Designing an antibody Fv against a cupin type-2 domain-containing protein

The target, a bacterial cupin type-2 domain-containing protein: MGFWNLSTLKLENFRPGIMSKAEFGENLIMVCMEIDANHEDTGHKHAFDQCGIVLEGQIEMFIGGNSRLLNPNETYFIPSGEQHGWKTANTSVKLLDISLKQPQK

The starting Fv, numbered sequentially along each chain: VH: QVQLVQSGAEVKKPGSSVKVSCKASGGTFSDSTFSWVRQAPGQGLEYLGYIIVKSGVTNYNEKFKGRVTITADKSTSTAYMELSSLRSEDTAVYYCARDSNPTVPFYSDEEVWGQGTMVTVSS VL: DVVMTQSPLSLPVTLGQPASISCRSSQSVDASPGFSILNWFQQRPGQSPRRLIYKISDRSSGVPDRFSGSGSGTDFTLKISRVEAEDVGVYYCMQLFYFDVTFGQGTKLEIK

Computed backbone of the complex, before any changes:
């Protein structure tokens, strides 16, 4: 059964300062994640699309040469091949993220 | 507690196929992911693919896509890996590994490996 | 494409001394909010691999506390605080980066 209640979903220790729950499908990965304040990733890229929505708190997202502080109900879309990264400042964030598997060609 | 027993060694001709079995005992088979990894003589580990038993979701290393098929049979608690169009460079020990996480491979606090299956491809 | 680079590839160690194995990835394990993990495996001579460390620093059940993992971003380390004879073997790092699983080339640990 593929239903999540995001307010009661049990997240697991993923890395220091990061809790997550993931569902691996045939064509996508769905992740609910909480990231503590004062964390960052300065960048990576991949050959598939990725998108998400902020549920609680804030996160600054960097996509290509653009950055934006995202608040609850704000979304991001990372096109395939785009360099991207993120950081949290003085608040944590909770988000839902979906990564699409690139068709094998 | 969980044990994985793989099928016996095989000698194959180029161009043929091999299907290796991995029978699990203990644990809950449907709450598992099974991964396949091979090791050529004197070489490192190479990922082939995985199956998430509950959903039937598979993922394959792009190097082997089109030649590898991974399946699971819940009624016999057995995972399978089939490699087709065999070449001499496919000579390796093939391992299965079970992870107790029902949705994510290589992630749980419990992971068990089979004993390995030697596949020799010779002309 | 993920490239995992281990160093050293060969590690002779005096019994009872510490050992350290480095693993560098071309893709950050901090690939959040996506999904990426880093694990360490040991393969003793003539045996199947076994997992030592998962999620960078968590020891698998039954792994002695002399084994520890650390690191972030692209740089990770497996440490053995005091090498014992049964630690001889090959050590691999591995990254799951979204749908891609990649092993390092291995580090052979020997008693000198």
């Amino acid at each position: 059964m593929g239903f999540w209640n995001l307010s009661t979903l049990k997240l697991e220790n993923f890395r220091p300062g990061i809790m997550s729950k993931a569902e691996f499908g045939e064509n996508l990965i769905m992740v609910c994640m909480e990231i503590d304040a004062n964390h960052e990733d300065t960048g990576h890229k991949h050959a598939f699309d990725q998108c998400g929505i902020v549920l609680e708190g804030q996160i600054e997202m960097f996509i290509g040469g653009n950055s934006r502080l995202l608040n609850p109900n704000e979304t991001y879309f990372i096109p395939s091949g785009e360099q991207h990264g993120w950081k949290t400042a003085n608040t944590s964030v909770k988000l839902l993220d979906i990564s699409l598997k690139q068709p094998q060609k | 507690q969980v044990q994985l027993v793989q099928s016996g060694a095989e000698v194959k001709k180029p161009g043929s196929s091999v299907k290796v079995s991995c029978k699990a005992s203990g644990g809950t088979f449907s709450d598992s992911t099974f991964s396949w990894v091979r090791q050529a003589p004197g070489q490192g580990l190479e990922y082939l693919g995985y199956i998430i038993v509950k959903s039937g979701v598979t993922n394959y290393n792009e190097k082997f896509k089109g030649r590898v098929t991974i399946t699971a049979d819940k009624s016999t608690s057995t995972a399978y890996m089939e490699l087709s169009s065999l070449r001499s460079e496919d000579t390796a020990v093939y391992y299965c590994a079970r992870d107790s996480n029902p949705t994510v491979p290589f992630y749980s606090d419990e992971e068990v490996w089979g004993q390995g299956t030697m596949v020799t491809v010779s002309s | 494409d993920v490239v995992m680079t281990q160093s050293p590839l060969s590690l002779p160690v005096t019994l009872g001394q510490p050992a350290s194995i480095s693993c560098r990835s071309s893709q950050s394990v901090d690939a959040s909010p996506g999904f990426s993990i880093l694990n360490w495996f040991q393969q003793r001579p003539g045996q199947s691999p076994r997992r030592l460390i998962y999620k960078i620093s968590d020891r698998s059940s039954g792994v002695p506390d002399r084994f520890s993992g650390s690191g972030s971003g692209t740089d990770f380390t497996l440490k053995i605080s005091r090498v014992e004879a049964e630690d001889v073997g090959v050590y691999y790092c591995m990254q799951l980066f979204y749908f891609d699983v990649t092993f390092g080339q291995g580090t052979k640990l020997e008693i000198k």

All structures and binding effects here are computed predictions, not laboratory measurements.

Problem. The first mutant has proline in place of heavy-chain Val104, which rests on target Ala22 and Phe24, and asparagine in place of light-chain Pro33, which meets target Tyr76, Leu95 and Asp97. How does it bind compared with the start, our incumbent?

Solution. Far more weakly, the prediction says. No reliable bound arrangement emerges, so contacts cannot tell us which swap is responsible.

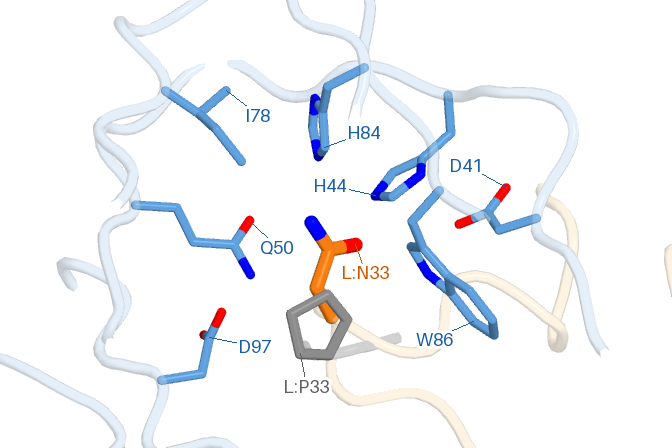
Asparagine (orange) in place of light-chain Pro33 (gray), with target residues including Gln50, Trp86 and Asp97 in blue. These views use one predicted model apiece and draw its polar contacts as dashes; the text goes by what most predictions agree on, which may be fewer bonds.

Problem. Take arginine in place of heavy-chain Ser55, which has no steady partner, and threonine in place of heavy-chain Val104, beside target Ala22 and Phe24. Good idea or bad?

Solution. Good idea: predicted affinity rises, and this becomes the incumbent. The arginine forms a salt bridge with target Glu23. Threonine, shaped like valine but bearing a hydroxyl, stays against target Phe24 and hydrogen-bonds to the Ala22 backbone. Heavy-chain Thr103 also pairs backbones with target Phe24. Together these bonds probably outweigh some lost light-chain contacts.

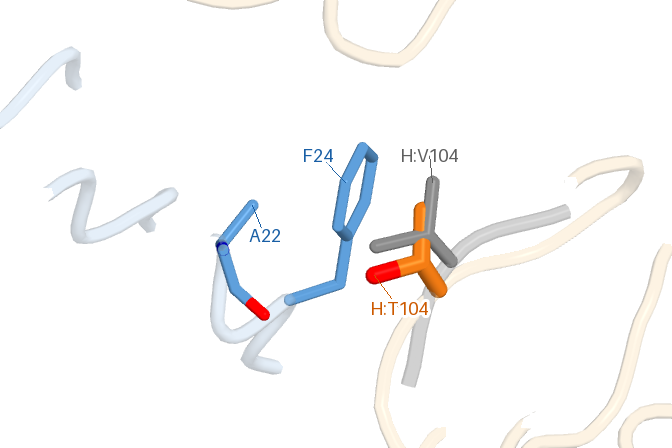
Threonine in place of heavy-chain Val104, with target Ala22 and Phe24.

Problem. The heavy chain gets isoleucine in place of Val57, on target Gly25, and leucine in place of Thr103, which touches target Glu23 and bonds to the Ala22 and Phe24 backbones. The light chain gets alanine in place of Val29, whose backbone bonds to target Arg15, and aspartate in place of Ser60, which lacks steady contact. Does this outperform the incumbent?

Solution. It is predicted to, and all these swaps carry forward. The longer isoleucine also reaches target Glu26. Leucine gives up the bond to target Ala22 but keeps the other contacts, alanine only grazes target Arg15, and aspartate finds no partner. Heavy-chain Asn59 gains a bond to target Lys101, which may help, though no swap can claim the credit alone.

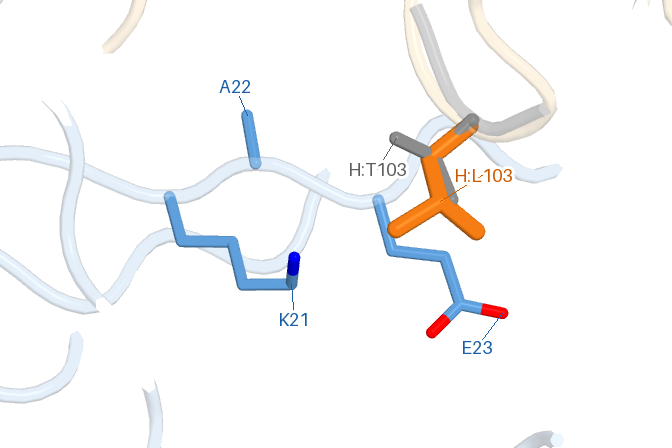
Leucine in place of heavy-chain Thr103, with target Lys21, Ala22 and Glu23.

Problem. Consider valine in place of heavy-chain Thr104, which engages target Ala22 and Phe24, with leucine in place of light-chain Gly34, which brushes target Val31, Met33, Gln50 and Asp97. How does binding compare?

Solution. Modelled binding is much weaker. Leucine settles against target Met33, Trp86 and Asp97, but light-chain Asp30 moves from target Arg15 to Thr42, suggesting that the bulk displaces the loop. Valine also forfeits the hydrogen bond to target Ala22.

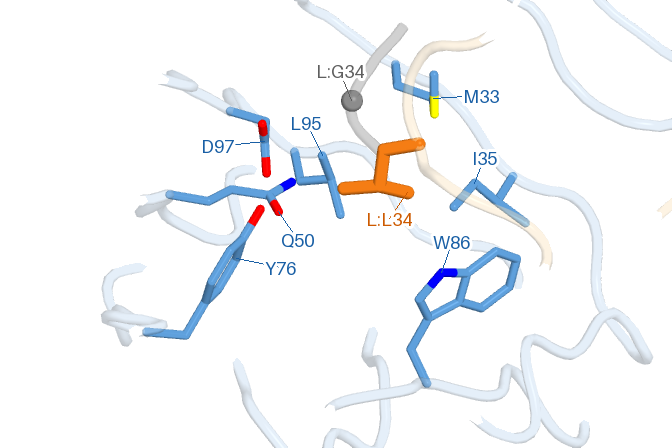
Leucine in place of light-chain Gly34, with target Met33, Trp86 and Asp97.

Problem. Put phenylalanine in place of heavy-chain Leu103, on target Glu23 and Phe24. In the light chain, add threonine in place of Pro33 (on target Trp86, Leu95 and Asp97), tyrosine in place of Leu96 (on target Phe24) and lysine in place of Tyr98 (on target Ile29, Phe48 and Ser99). Good idea or bad?

Solution. Bad idea: predicted binding drops sharply, with no dependable placement on the target. Putting lysine's charge against nonpolar side chains is one plausible cost.

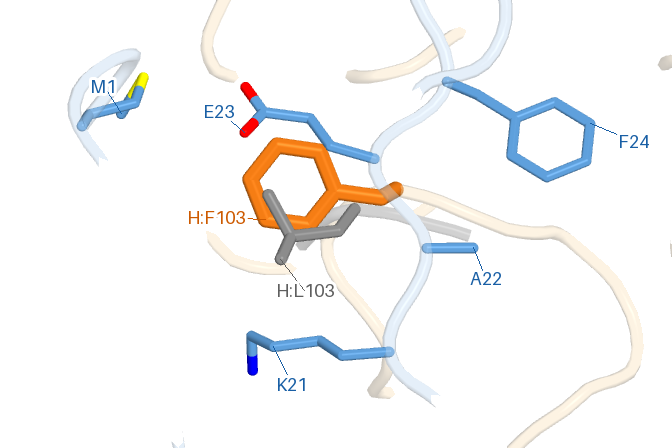
Phenylalanine in place of heavy-chain Leu103, overlaid on the earlier design's pose near target Glu23 and Phe24.

Problem. Suppose we have phenylalanine in place of heavy-chain Lys54, which skims target Met1, and serine in place of light-chain Phe99, which lies against target Phe24, Asn27, Leu28, Ile29 and Lys101. Does this beat the incumbent?

Solution. No, it is predicted to fall far short, and its position is uncertain. Small, polar serine probably cannot cover the surface the ring occupies.

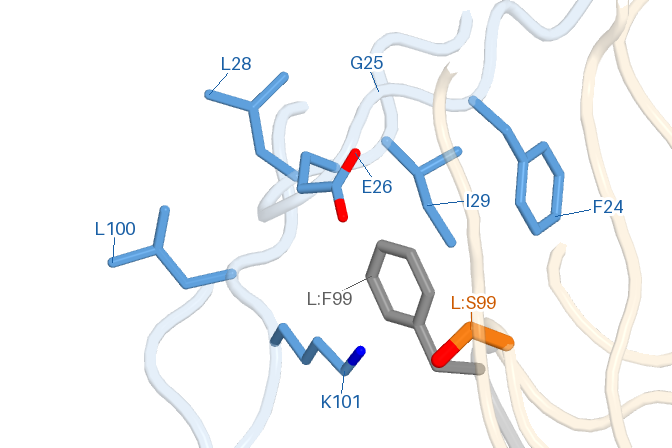
Serine in place of light-chain Phe99, overlaid on the earlier design's pose near target Phe24, Ile29 and Lys101.

Problem. Now take phenylalanine in place of heavy-chain Tyr107, which touches target Phe14 and bonds to the Asn13 backbone, and isoleucine in place of light-chain Leu96, on target Phe24. How does this mutant bind?

Solution. More tightly, by prediction, and it becomes the incumbent. The new ring loses the hydrogen bond but lies against target Glu12 and Phe14, while isoleucine makes no lasting contact. Light-chain Pro33 picks up target Met61. The hydroxyl seems dispensable, but these contacts do not clearly explain the gain.

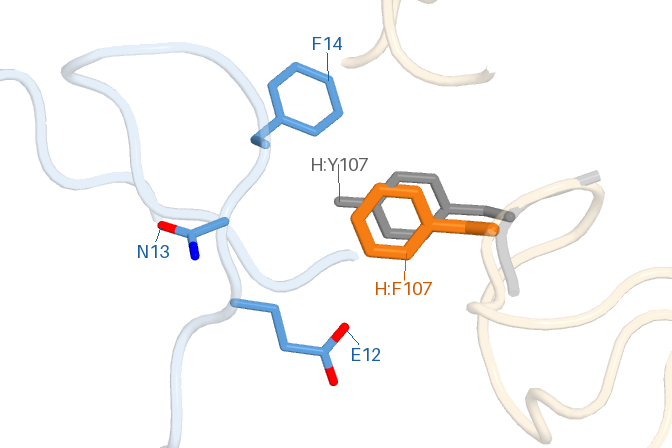
Phenylalanine in place of heavy-chain Tyr107, with target Glu12, Asn13 and Phe14.

Problem. The light chain gets glutamine in place of Asp30 and glutamate in place of Ser36, where both backbones bond to target Arg15. It also gets threonine in place of Gly34 (grazing target Met33 and its surroundings) and tryptophan in place of Tyr98 (on target Ile29, Phe48 and Ser99, bonded to Gln50). Good idea or bad?

Solution. Bad idea: computed binding falls steeply, and no trustworthy complex results. Crowding by threonine or tryptophan is possible, but the cause is unresolved.

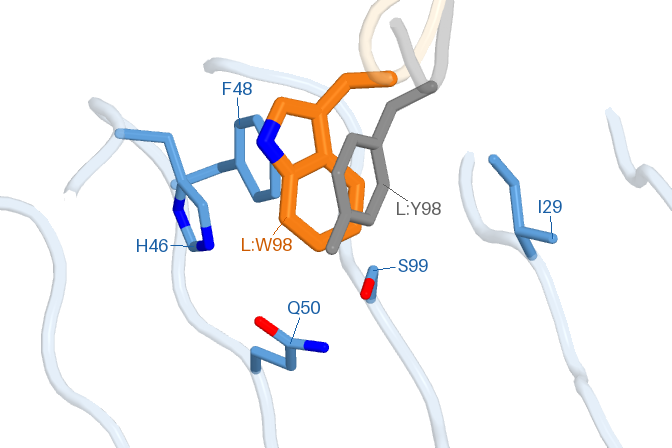
Tryptophan in place of light-chain Tyr98, overlaid on the earlier design's pose near target Ile29, Phe48 and Gln50.

Problem. Try phenylalanine in place of light-chain Pro33, which meets target Met61, Leu95 and Asp97 and bonds through its backbone to Gln50. Add valine in place of light-chain Ser36, backbone-bonded to target Arg15. Does this outperform the incumbent?

Solution. No, it is predicted to underperform. The ring additionally reaches target Ile35, Ile59, Tyr76 and Trp86, and valine keeps its backbone bond. Yet the bond to target Gln50 disappears, and light-chain Asp30 releases target Arg15. Filling the pocket may disturb the surrounding loop.

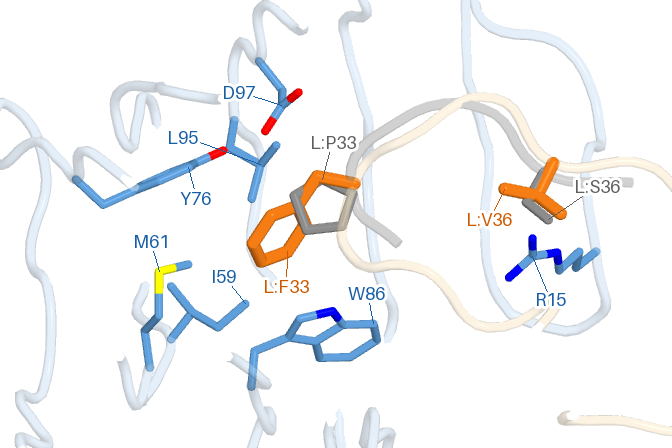
Phenylalanine and valine in place of light-chain Pro33 and Ser36, with target Arg15, Met61, Tyr76 and Trp86.

Problem. Here we have lysine in place of heavy-chain Tyr50, which just reaches target Phe24, and phenylalanine in place of light-chain Tyr98, which touches target Ile29, Phe48 and Ser99 and bonds to Gln50. What happens to binding?

Solution. It is predicted to weaken greatly. Phenylalanine preserves the packing but lacks the hydroxyl for target Gln50, lysine has no steady partner, and light-chain Ala31 loses its bond to target Arg15. Either the missing hydroxyl or the new charge could be responsible.

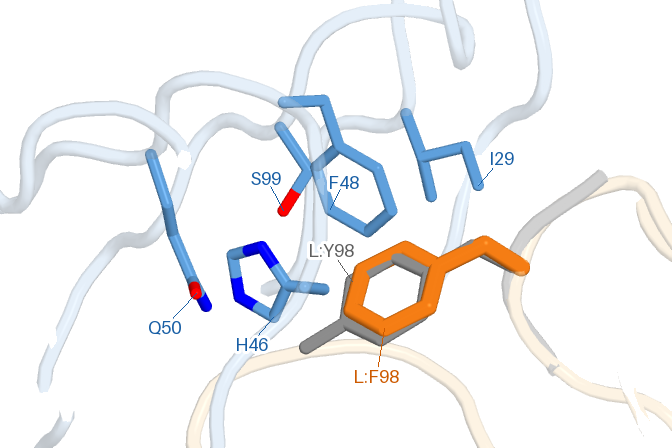
Phenylalanine in place of light-chain Tyr98, with target Ile29, Phe48 and Gln50.

Problem. Take leucine in place of light-chain Pro33, by target Gln50, Met61, Leu95 and Asp97, and arginine in place of light-chain Ser36, backbone-bonded to target Arg15. Good idea or bad?

Solution. Bad idea: expected affinity plunges. Leucine meets target Met61, Trp86 and Leu95 but loses the Gln50 bond. Arginine loses target Arg15 and merely brushes Phe14. Proline's rigidity may matter, and a positive charge near target Arg15 may be unwelcome.

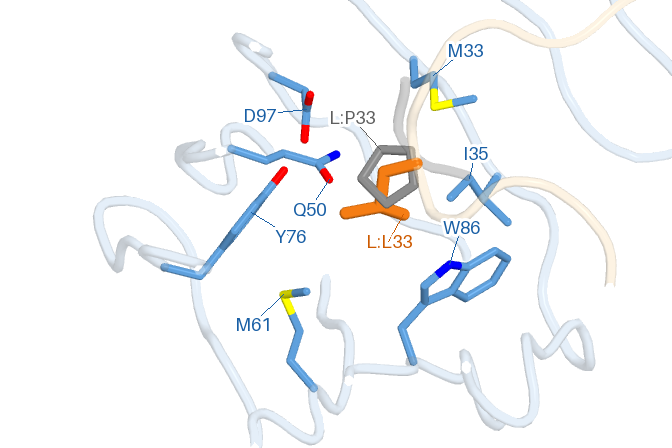
Leucine in place of light-chain Pro33, with target Gln50, Met61 and Trp86.

Problem. Consider tyrosine in place of light-chain Asp30, which holds target Arg15, and isoleucine in place of light-chain Gly34, which skims target Phe14, Val31, Met33, Gln50 and Asp97. Is this better than the incumbent?

Solution. No, it is modelled as far worse. Isoleucine presses against target Val31, Met33 and Asp97, but tyrosine finds no stable contact, and the loop sheds hydrogen bonds to target Arg15, Lys45 and Trp86. Glycine may permit a fit that larger residues prevent.

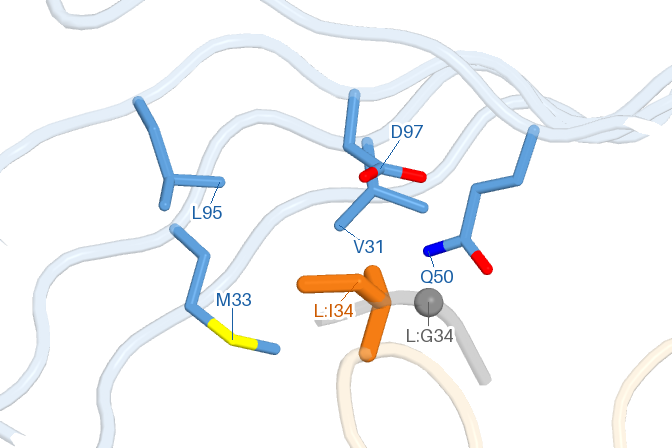
Isoleucine in place of light-chain Gly34, with target Val31, Met33 and Asp97.

Problem. The heavy chain gets valine in place of Tyr50, which grazes target Phe24, and isoleucine in place of Phe107, on target Glu12 and Phe14. How does binding compare?

Solution. Predicted binding is far weaker. Neither new side chain keeps steady contact. Shorter, branched groups probably lack the reach of the rings, though we cannot separate their effects.

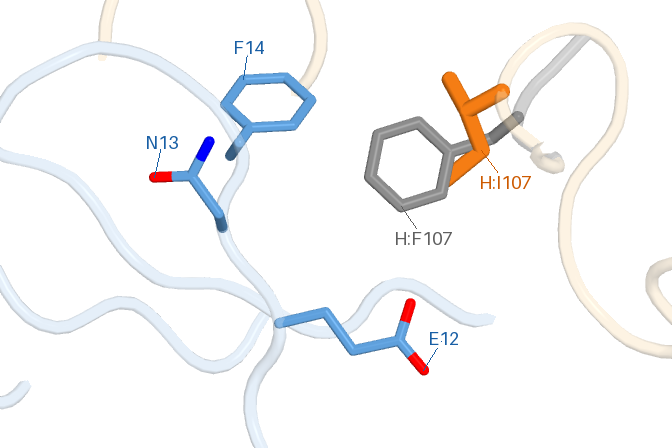
Isoleucine in place of heavy-chain Phe107, with target Glu12, Asn13 and Phe14.

Problem. Put tryptophan in place of heavy-chain Arg55, which now only brushes target Met1 and Gly2. In the light chain, add glutamine in place of Asp30 (on target Arg15), arginine in place of Gly34 (grazing target Met33 and its surroundings) and glutamine in place of Phe99 (on the target patch around Phe24, Ile29 and Lys101). Good idea or bad?

Solution. Bad idea: computed binding drops heavily, and the Fv cannot be placed reliably. Crowding at the glycine site and lost aromatic packing are both plausible causes.

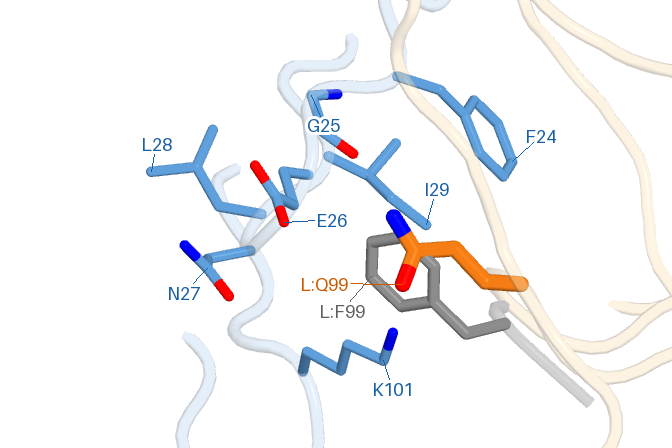
Glutamine in place of light-chain Phe99, overlaid on the earlier design's pose near target Phe24, Ile29 and Lys101.

Problem. Take asparagine in place of light-chain Ala31, which touches target His44 and bonds through its backbone to Arg15. Add valine in place of light-chain Phe99, on target Phe24, Asn27, Leu28, Ile29 and Lys101. Does this outperform the incumbent?

Solution. No, the prediction puts it far behind. Asparagine gains a hydrogen bond to target His44 but loses the one to Arg15, and valine retains only target Lys101. Being nonpolar is apparently insufficient without the ring's size.

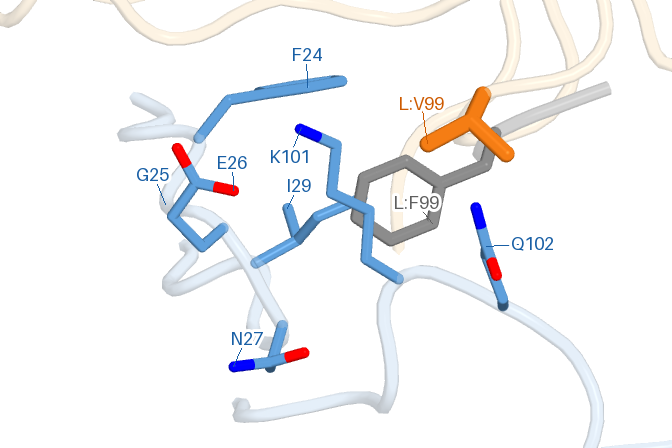
Valine in place of light-chain Phe99, with target Phe24, Ile29 and Lys101.

The best design is the seventh mutant, predicted to bind far better than the start. It carries heavy-chain Arg55, Ile57, Leu103, Thr104 and Phe107, with light-chain Ala29, Asp60 and Ile96.

Its sequence: VH: QVQLVQSGAEVKKPGSSVKVSCKASGGTFSDSTFSWVRQAPGQGLEYLGYIIVKRGITNYNEKFKGRVTITADKSTSTAYMELSSLRSEDTAVYYCARDSNPLTPFFSDEEVWGQGTMVTVSS VL: DVVMTQSPLSLPVTLGQPASISCRSSQSADASPGFSILNWFQQRPGQSPRRLIYKISDRDSGVPDRFSGSGSGTDFTLKISRVEAEDVGVYYCMQIFYFDVTFGQGTKLEIK

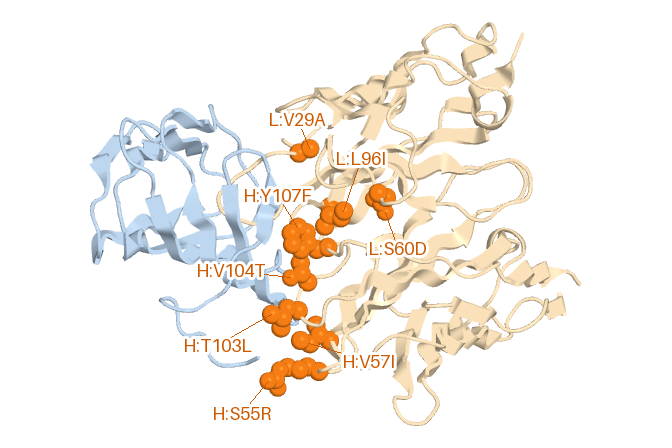
The final complex, with the target pale blue, the binder pale orange and side chains that differ from the start as orange spheres.

So what does this target want? Because swaps always come in groups, each preference is an inference. In the heavy chain, the predictions favor backbone pairing from position 103 to target Phe24, threonine at 104 to bond with target Ala22, an aromatic ring at 107 against target Phe14, and isoleucine at 57 over target Gly25 and Glu26.

In the light chain, they favor a compact Pro33 and Gly34, with the surrounding loop hydrogen-bonded to target Arg15 and Trp86. They also favor rings: Phe35 against target Phe14 and Phe24, Tyr98 on target Phe48 with its hydroxyl available to Gln50, and Phe99 across target Phe24, Ile29 and Lys101. They argue against enlarging light-chain positions 33 and 34, shrinking light-chain Phe99, or removing the rings at heavy-chain 50 and 107. Extra packing that costs the loop its hydrogen bonds is predicted to be a poor trade.